Researcher: Which surface of the target does this binder cover?

Modeller: The target is the bacterial divalent-cation tolerance protein CutA. The binder, a 65-residue minibinder, lies across two of its helices and the adjoining loops, a surface that mixes charged side chains with alanines and a leucine. The structures are computed, so every effect on binding is a prediction rather than a measurement.

Researcher: The target sequence is: MTSKPSSRQAADSRESRENRDSQWTTLCVVTTTVADAAEADDLGRSLVAAKAAACVQSESITSYYEWDGVLQATPEWRLVCKTLPDALPRLTELLRKQHSYEVPQISMRTELCLQDYAQWLRKQVHA

The starting binder is: SMFTPEQFLFFIEANQRRGGRLLEAVREAVERGDPASARLNLARAERVLRNAGEWRRELREELAR

Predicted starting complex, target first:
Amino acid sequence: MTSKPSSRQAADSRESRENRDSQWTTLCVVTTTVADAAEADDLGRSLVAAKAAACVQSESITSYYEWDGVLQATPEWRLVCKTLPDALPRLTELLRKQHSYEVPQISMRTELCLQDYAQWLRKQVHA
Amino acid sequence: SMFTPEQFLFFIEANQRRGGRLLEAVREAVERGDPASARLNLARAERVLRNAGEWRRELREELAR
Repeated sequence: MTSKPSSRQAADSRESRENRDSQWTTLCVVTTTVADAAEADDLGRSLVAAKAAACVQSESITSYYEWDGVLQATPEWRLVCKTLPDALPRLTELLRKQHSYEVPQISMRTELCLQDYAQWLRKQVHA
Repeated sequence: SMFTPEQFLFFIEANQRRGGRLLEAVREAVERGDPASARLNLARAERVLRNAGEWRRELREELAR
């Protein structure tokens, strides 16, 4: 439904698209890893309860890295936190001050999501 | 403040619980003669307990406002 509208047709077209299609909008995804399932559960609950993330997904992973000159193959848990840009300071502060690692992976990327999902996210997090 | 006093307390307690579990892991590693594991878990326990201290300072500041 892409069009090259005149001013009047552009307005009409946008209204029709809003009634049929969802707009894409920005969310933030913050990823971190923790050492065990209990820490993942505690941290995930903390982030949601503090309204820092709307959804935190936890998954078991294996991490390969060198530590003290030795190749490690370590089970870890990845947390994938869905939030909005204005809640990032709240989320970052919690992650920095709750993490057990000296130098934890804490990374952020932006994604587009459908507008209805973003509206739900908005209700779940605080700036 | 970014967080409420109840949230600060929650963070303090979570870090203290986690620190306790890590210290138990240190004890177990010492008993089985695994100093690498003991050092790793001790470093993690120290960080987590330091985090609890930082949250305690922030709670104290918040209560003084």

The first round is N51->Y, in the binder's second helix. The asparagine rests on target K97 and hydrogen-bonds to the backbone of K97 and H99. What happens?

Modeller: The replacement is predicted to improve binding, and this design becomes the incumbent, the one later edits build on. Tyrosine stays against K97 without those hydrogen bonds. Binder N15 gains a bond to the K97 backbone and binder E54 a salt bridge to its side chain, while binder F3, R47 and W55 lose some contact. The ring may suit the lysine's long hydrocarbon stem.

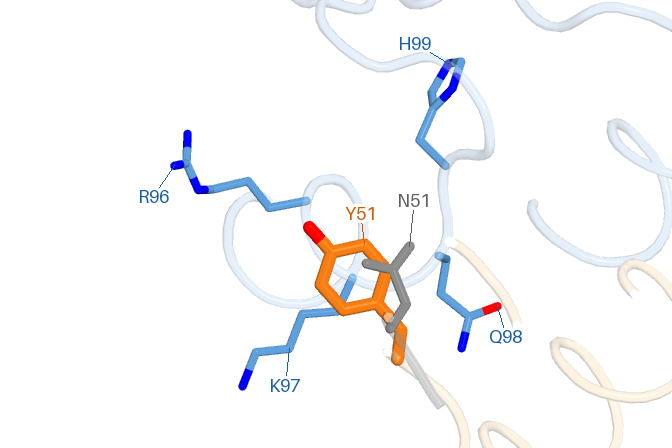
Binder N51->Y, with the old side chain in gray, the new one in orange, and target R96, K97, Q98 and H99 in blue. The close-ups each come from a single predicted structure, whose polar contacts are dashed; only those that persist from model to model count as bonds in the text.

Researcher: What about Y51->K, replacing that ring against target K97?

Modeller: It ranks lower, so tyrosine stays. No reliable bound arrangement emerges, but a positive charge beside K97 would plausibly be repelled.

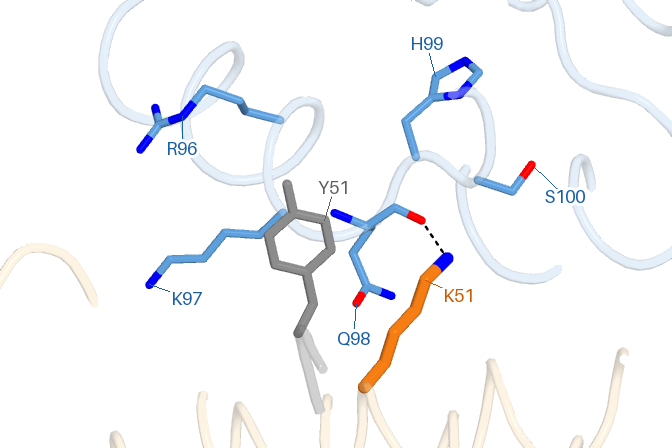
Binder Y51->K beside target residues R96 through S100.

Researcher: In the first helix, binder R21 touches target A38 and forms a salt bridge with D42. How does R21->W fare?

Modeller: Predicted binding is about the same, and the incumbent keeps arginine. Tryptophan lies against both A38 and D42, so its broad surface may make up for the missing charge pair.

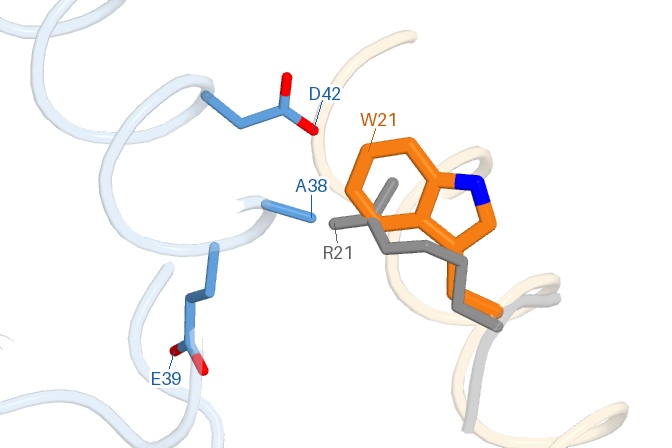
Binder R21->W with target A38, E39 and D42.

Researcher: And Y51->R, where the binder's tyrosine leans on target K97?

Modeller: That is predicted to impair binding and is dropped. The binder's placement is too uncertain to read contacts from. With lysine and arginine both ranking below tyrosine, the likely lesson is that a positive side chain is a poor substitute for a neutral ring next to K97.

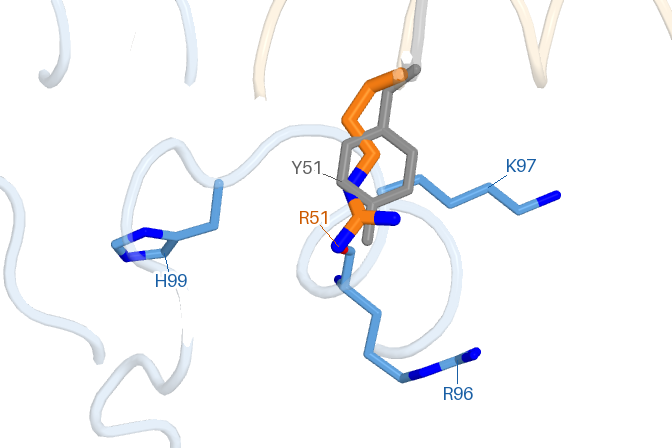
Binder Y51->R near target R96, K97 and H99.

Researcher: Binder R44, in the second helix, lies on target loop residues S100 and Y101. What does R44->Q do?

Modeller: The ranking hardly moves, and R44 remains. The shorter glutamine still reaches S100 but no longer Y101, which suggests that neither arginine's full length nor its charge matters much here.

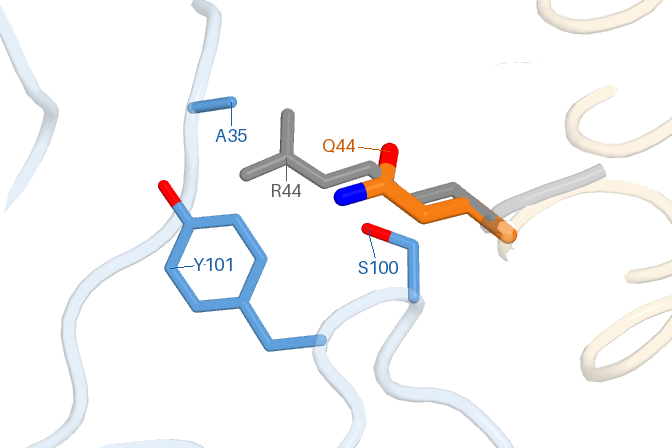
Binder R44->Q with target A35, S100 and Y101.

Researcher: F3, in the binder's opening loop, touches target A50 in the incumbent. What comes of F3->M?

Modeller: This design ranks lower and is set aside. It has no dependable modelled position on the target, so I can only infer that flexible methionine fills the space less well than a flat, rigid ring.

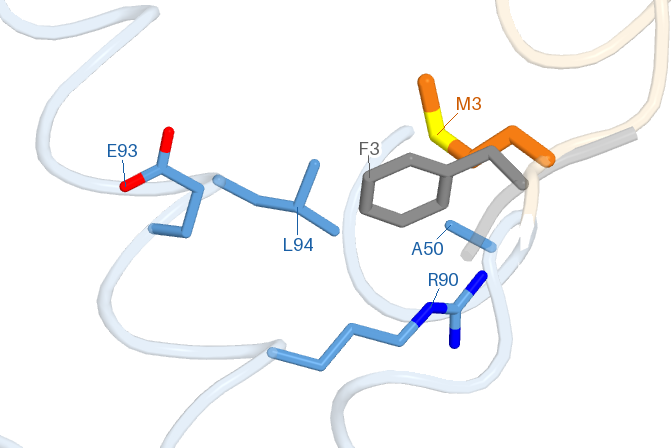
Binder F3->M among target A50, R90, E93 and L94.

Researcher: Binder F10, in the first helix, sits against target R45, S46 and A49. What about F10->W?

Modeller: It comes out level with the incumbent and is not kept. Tryptophan contacts R45 and S46 but leaves A49, while binder F3 picks up target L94. A larger ring seems to add nothing here.

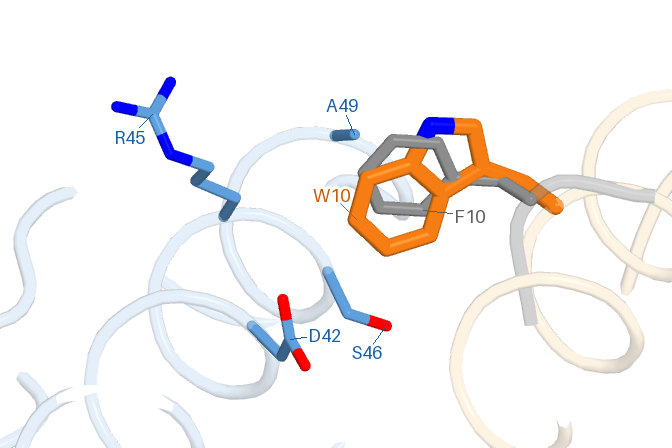
Binder F10->W alongside target D42, R45, S46 and A49.

Researcher: R17->A removes a first-helix arginine that forms a salt bridge with target D42. What is the effect?

Modeller: Predicted binding is essentially unchanged, and R17 stays. Alanine makes no lasting contact with the target. The bridge may be dispensable because binder R21 also pairs with D42, and because water competes for exposed charges.

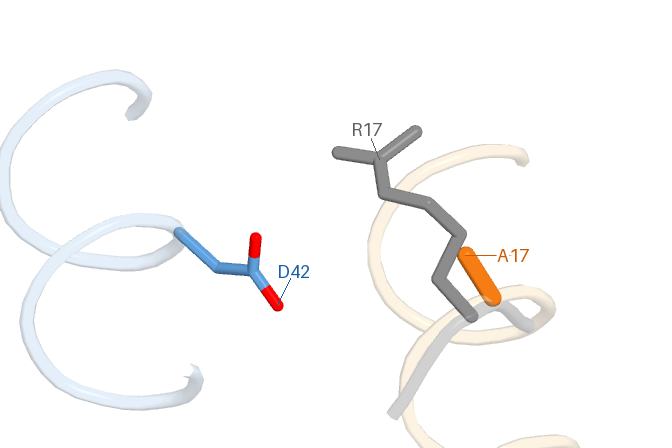
Binder R17->A opposite target D42.

Researcher: Its neighbour, binder R18, lies against target E39, forms a salt bridge with it, and hydrogen-bonds to the backbone and side chain of target Q98. How does R18->F rank?

Modeller: About even, so the incumbent stands. Phenylalanine touches target E39 and S100 without any of those polar bonds. Either the new packing compensates, or arginine's bonds are worth less than they look.

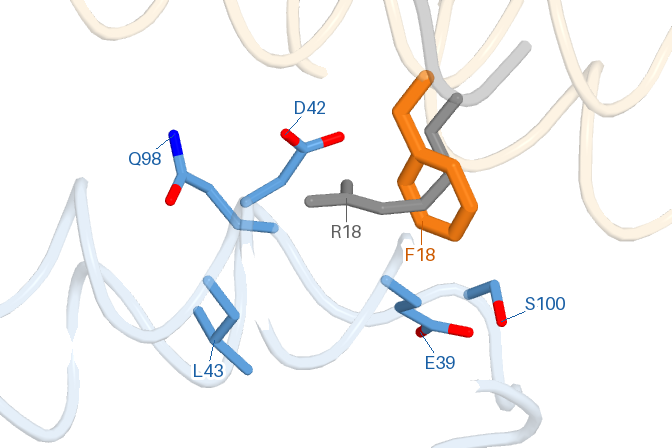
Binder R18->F with target E39, D42, L43, Q98 and S100.

Researcher: Early in the first helix, binder Q7 hydrogen-bonds to the backbone of target A49. What happens with Q7->I?

Modeller: Isoleucine is predicted to impair binding, and glutamine is retained. The complex is not modelled with any certainty. An isoleucine side chain cannot form that hydrogen bond, which may help locate this end of the helix.

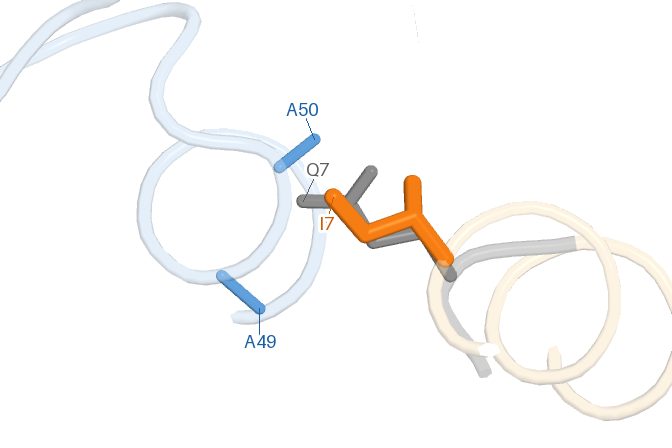
Binder Q7->I beside target A49 and A50.

Researcher: Binder N15, on the same helix, hydrogen-bonds to the backbone of target K97. And N15->L?

Modeller: It makes no clear difference to the ranking, so asparagine remains. Leucine rests against target Q98 instead, apparently a fair exchange of a hydrogen bond for packing by a similarly sized side chain.

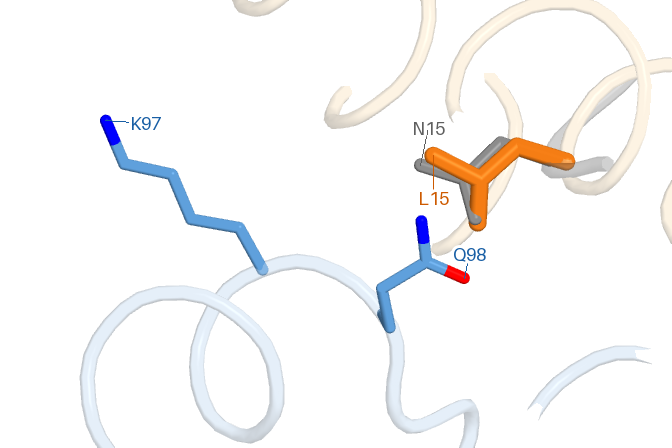
Binder N15->L next to target K97 and Q98.

Researcher: In the second helix, binder W55 covers target L94 and K97 and hydrogen-bonds to the K97 backbone. What does W55->E give?

Modeller: A design that ranks lower and is discarded, with no trustworthy bound structure. Glutamate could in principle pair with K97, but it probably cannot replace a large ring covering a leucine and a lysine stem.

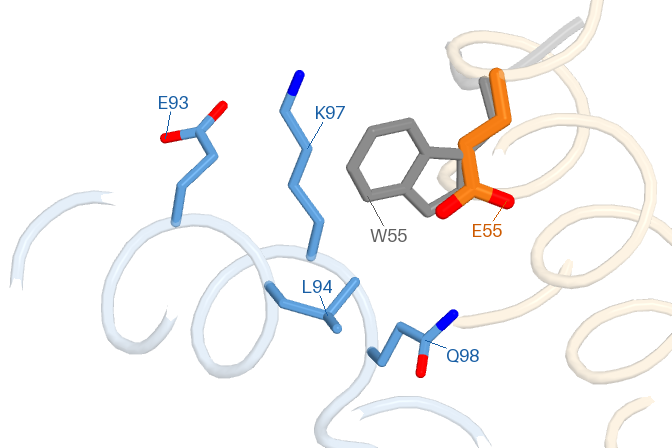
Binder W55->E with target E93, L94, K97 and Q98.

Researcher: This round is F10->I, replacing the binder ring that meets target R45, S46 and A49. How does it do?

Modeller: It ranks higher, so I10 joins Y51 in the incumbent. Of those target residues, isoleucine touches only A49 in this model. A compact hydrophobic side chain may fit the helix surface more easily than phenylalanine or tryptophan, though the contacts alone don't explain the gain.

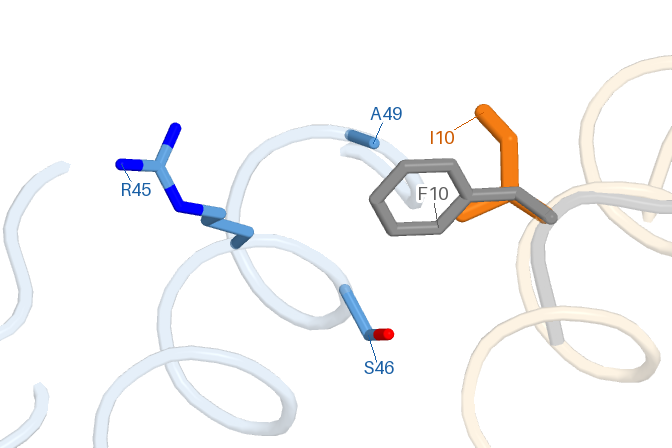
Binder F10->I against target R45, S46 and A49.

Researcher: Binder R18 still lies on target E39, with the salt bridge and a hydrogen bond to the target's Q98 backbone. What about R18->T?

Modeller: Threonine is predicted to improve binding greatly and is carried forward. It simply rests against E39. Elsewhere, binder A14 meets target D42 and binder R47 gains hydrogen bonds to the backbone of target R96 and H99, although the backbone of binder F11 loses its bond to target Q98. Since bulky phenylalanine also removes the charge without a benefit, small size may be what counts, letting the binder settle closer.

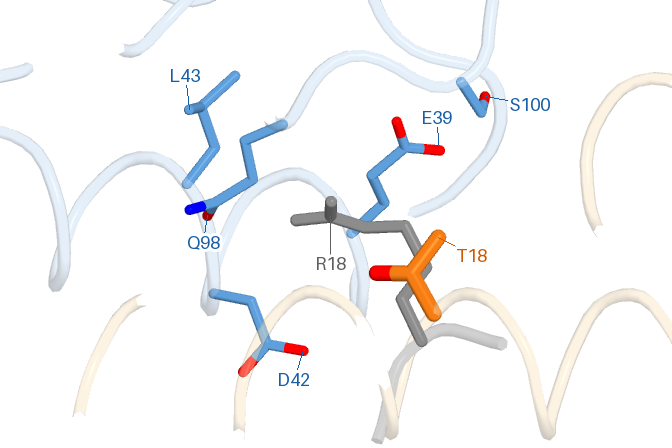
Binder R18->T amid target E39, D42, L43, Q98 and S100.

Researcher: Binder Q7 now touches target A50 as well as bonding to the A49 backbone. What follows from Q7->Y?

Modeller: The design ranks far lower, and Q7 stays. Tyrosine keeps the A50 contact but not the hydrogen bond. Binder F11, A14 and E54 also lose their interactions with target S46, D42 and K97, respectively. Together with the isoleucine result, this points to a need for a slim side chain that can bond to the target backbone.

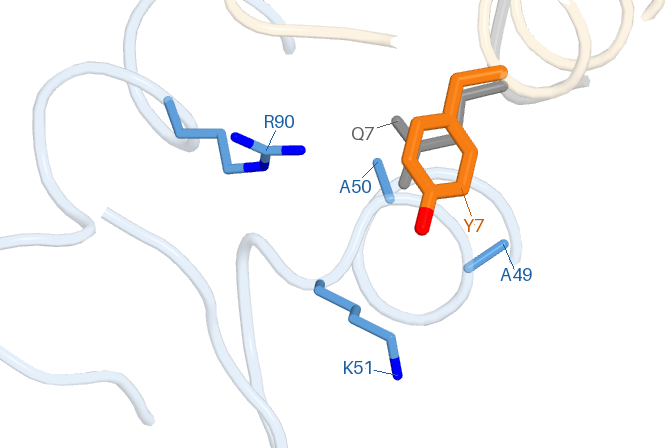
Binder Q7->Y near target A49, A50, K51 and R90.

Researcher: Binder R47, in the second helix, hydrogen-bonds to the backbone of target R96, H99 and Y101 and touches E102. How does R47->Q compare?

Modeller: The two designs rank alike, and arginine is kept. Glutamine preserves the bonds to H99 and Y101, so hydrogen bonding to this loop may matter more than a positive charge.

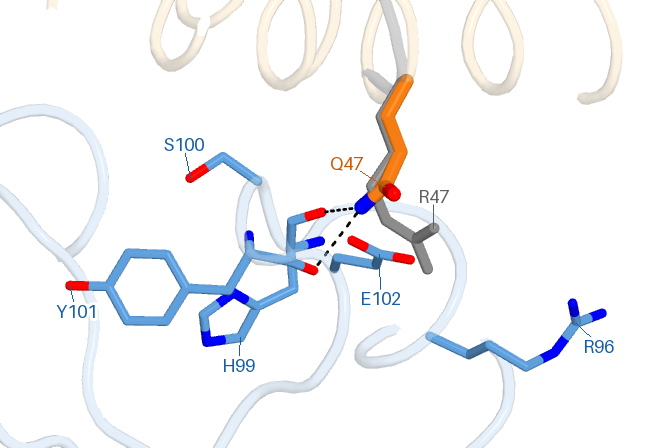
Binder R47->Q with target R96 and residues H99 through E102.

Researcher: F3->M comes up on the present incumbent, where the binder's ring contacts target A50, R90 and E93. What is the result in this setting?

Modeller: It is predicted to impair binding severely and is not adopted. Methionine shifts to target L94. Despite new contacts from binder F11 and R21, binder M2 loses its packing against target R90, binder W55 leaves L94, and binder E54 loses its bridge to target K97. The ring probably helps seat the residues around it.

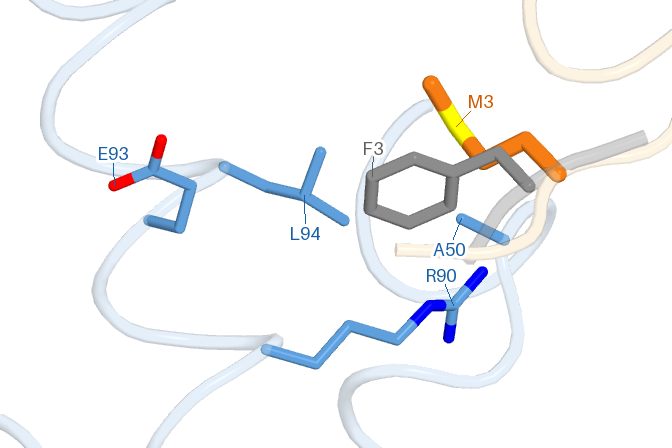
Binder F3->M beside target A50, R90, E93 and L94.

Researcher: Binder E58, in the second helix, forms a salt bridge with target K97 but sits near the like-charged target E93. What does E58->H change?

Modeller: Little in predicted binding, so E58 remains. Histidine only grazes K97. Giving up an attraction and relieving a repulsion may roughly cancel.

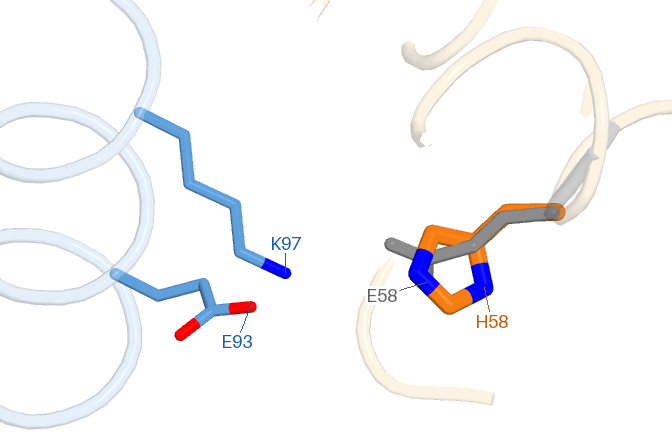
Binder E58->H with target E93 and K97.

Researcher: Binder F11, in the first helix, nestles against target S46, A50 and L94. How does F11->Y fare?

Modeller: It ranks far lower, leaving the incumbent in place. Tyrosine touches the same residues, and its backbone bonds to target Q98. However, binder F3, Q7 and E54 lose their interactions with target R90, A50 and K97, respectively. The local contacts don't account for so large a drop; the hydroxyl may be costly to bury on a mostly nonpolar patch.

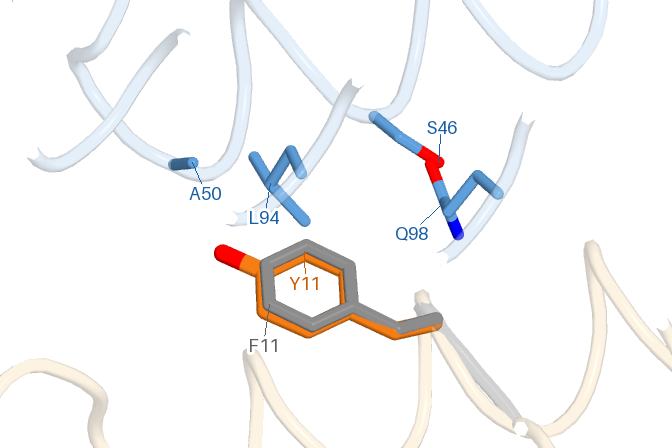
Binder F11->Y among target S46, A50, L94 and Q98.

Researcher: Which design is best overall?

Modeller: The one carrying F10->I/R18->T/N51->Y. It ranks far higher than the start, and its interface is predicted with confidence.

Its sequence is: SMFTPEQFLIFIEANQRTGGRLLEAVREAVERGDPASARLNLARAERVLRYAGEWRRELREELAR

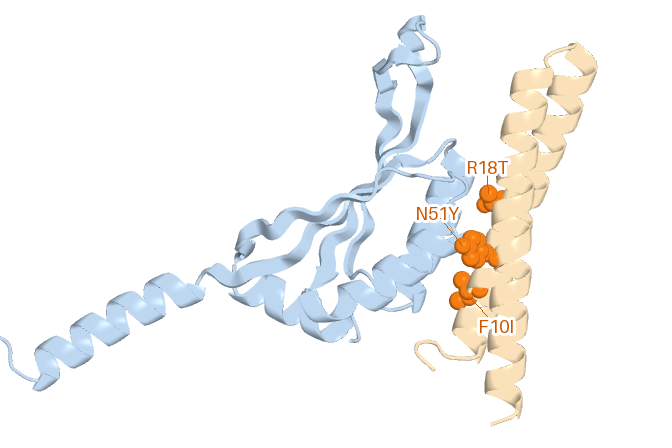
The whole final complex, with the target in pale blue, the binder in pale orange, and the changed side chains I10, T18 and Y51 as orange spheres.

Researcher: So what does this target want from a binder?

Modeller: The predictions favor aromatic cover over the patch around target A50, L94 and the stem of K97, supplied by binder F3, F11, Y51 and W55. Beside it, they favor glutamine at binder position 7, bonding to the backbone of target A49. Along the target helix running from E39 to A49, they favor compact side chains, with isoleucine at binder position 10 and threonine at 18.

Binder positions 15, 17, 21, 44, 47 and 58 each accept the one replacement tried with little predicted change, so a salt bridge in a model need not be an important one. The things to avoid in the binder, by these predictions, are positive charge at 51, glutamate at 55, methionine at 3, an added hydroxyl at 11, and a side chain at 7 that gives up the hydrogen bond to the target backbone.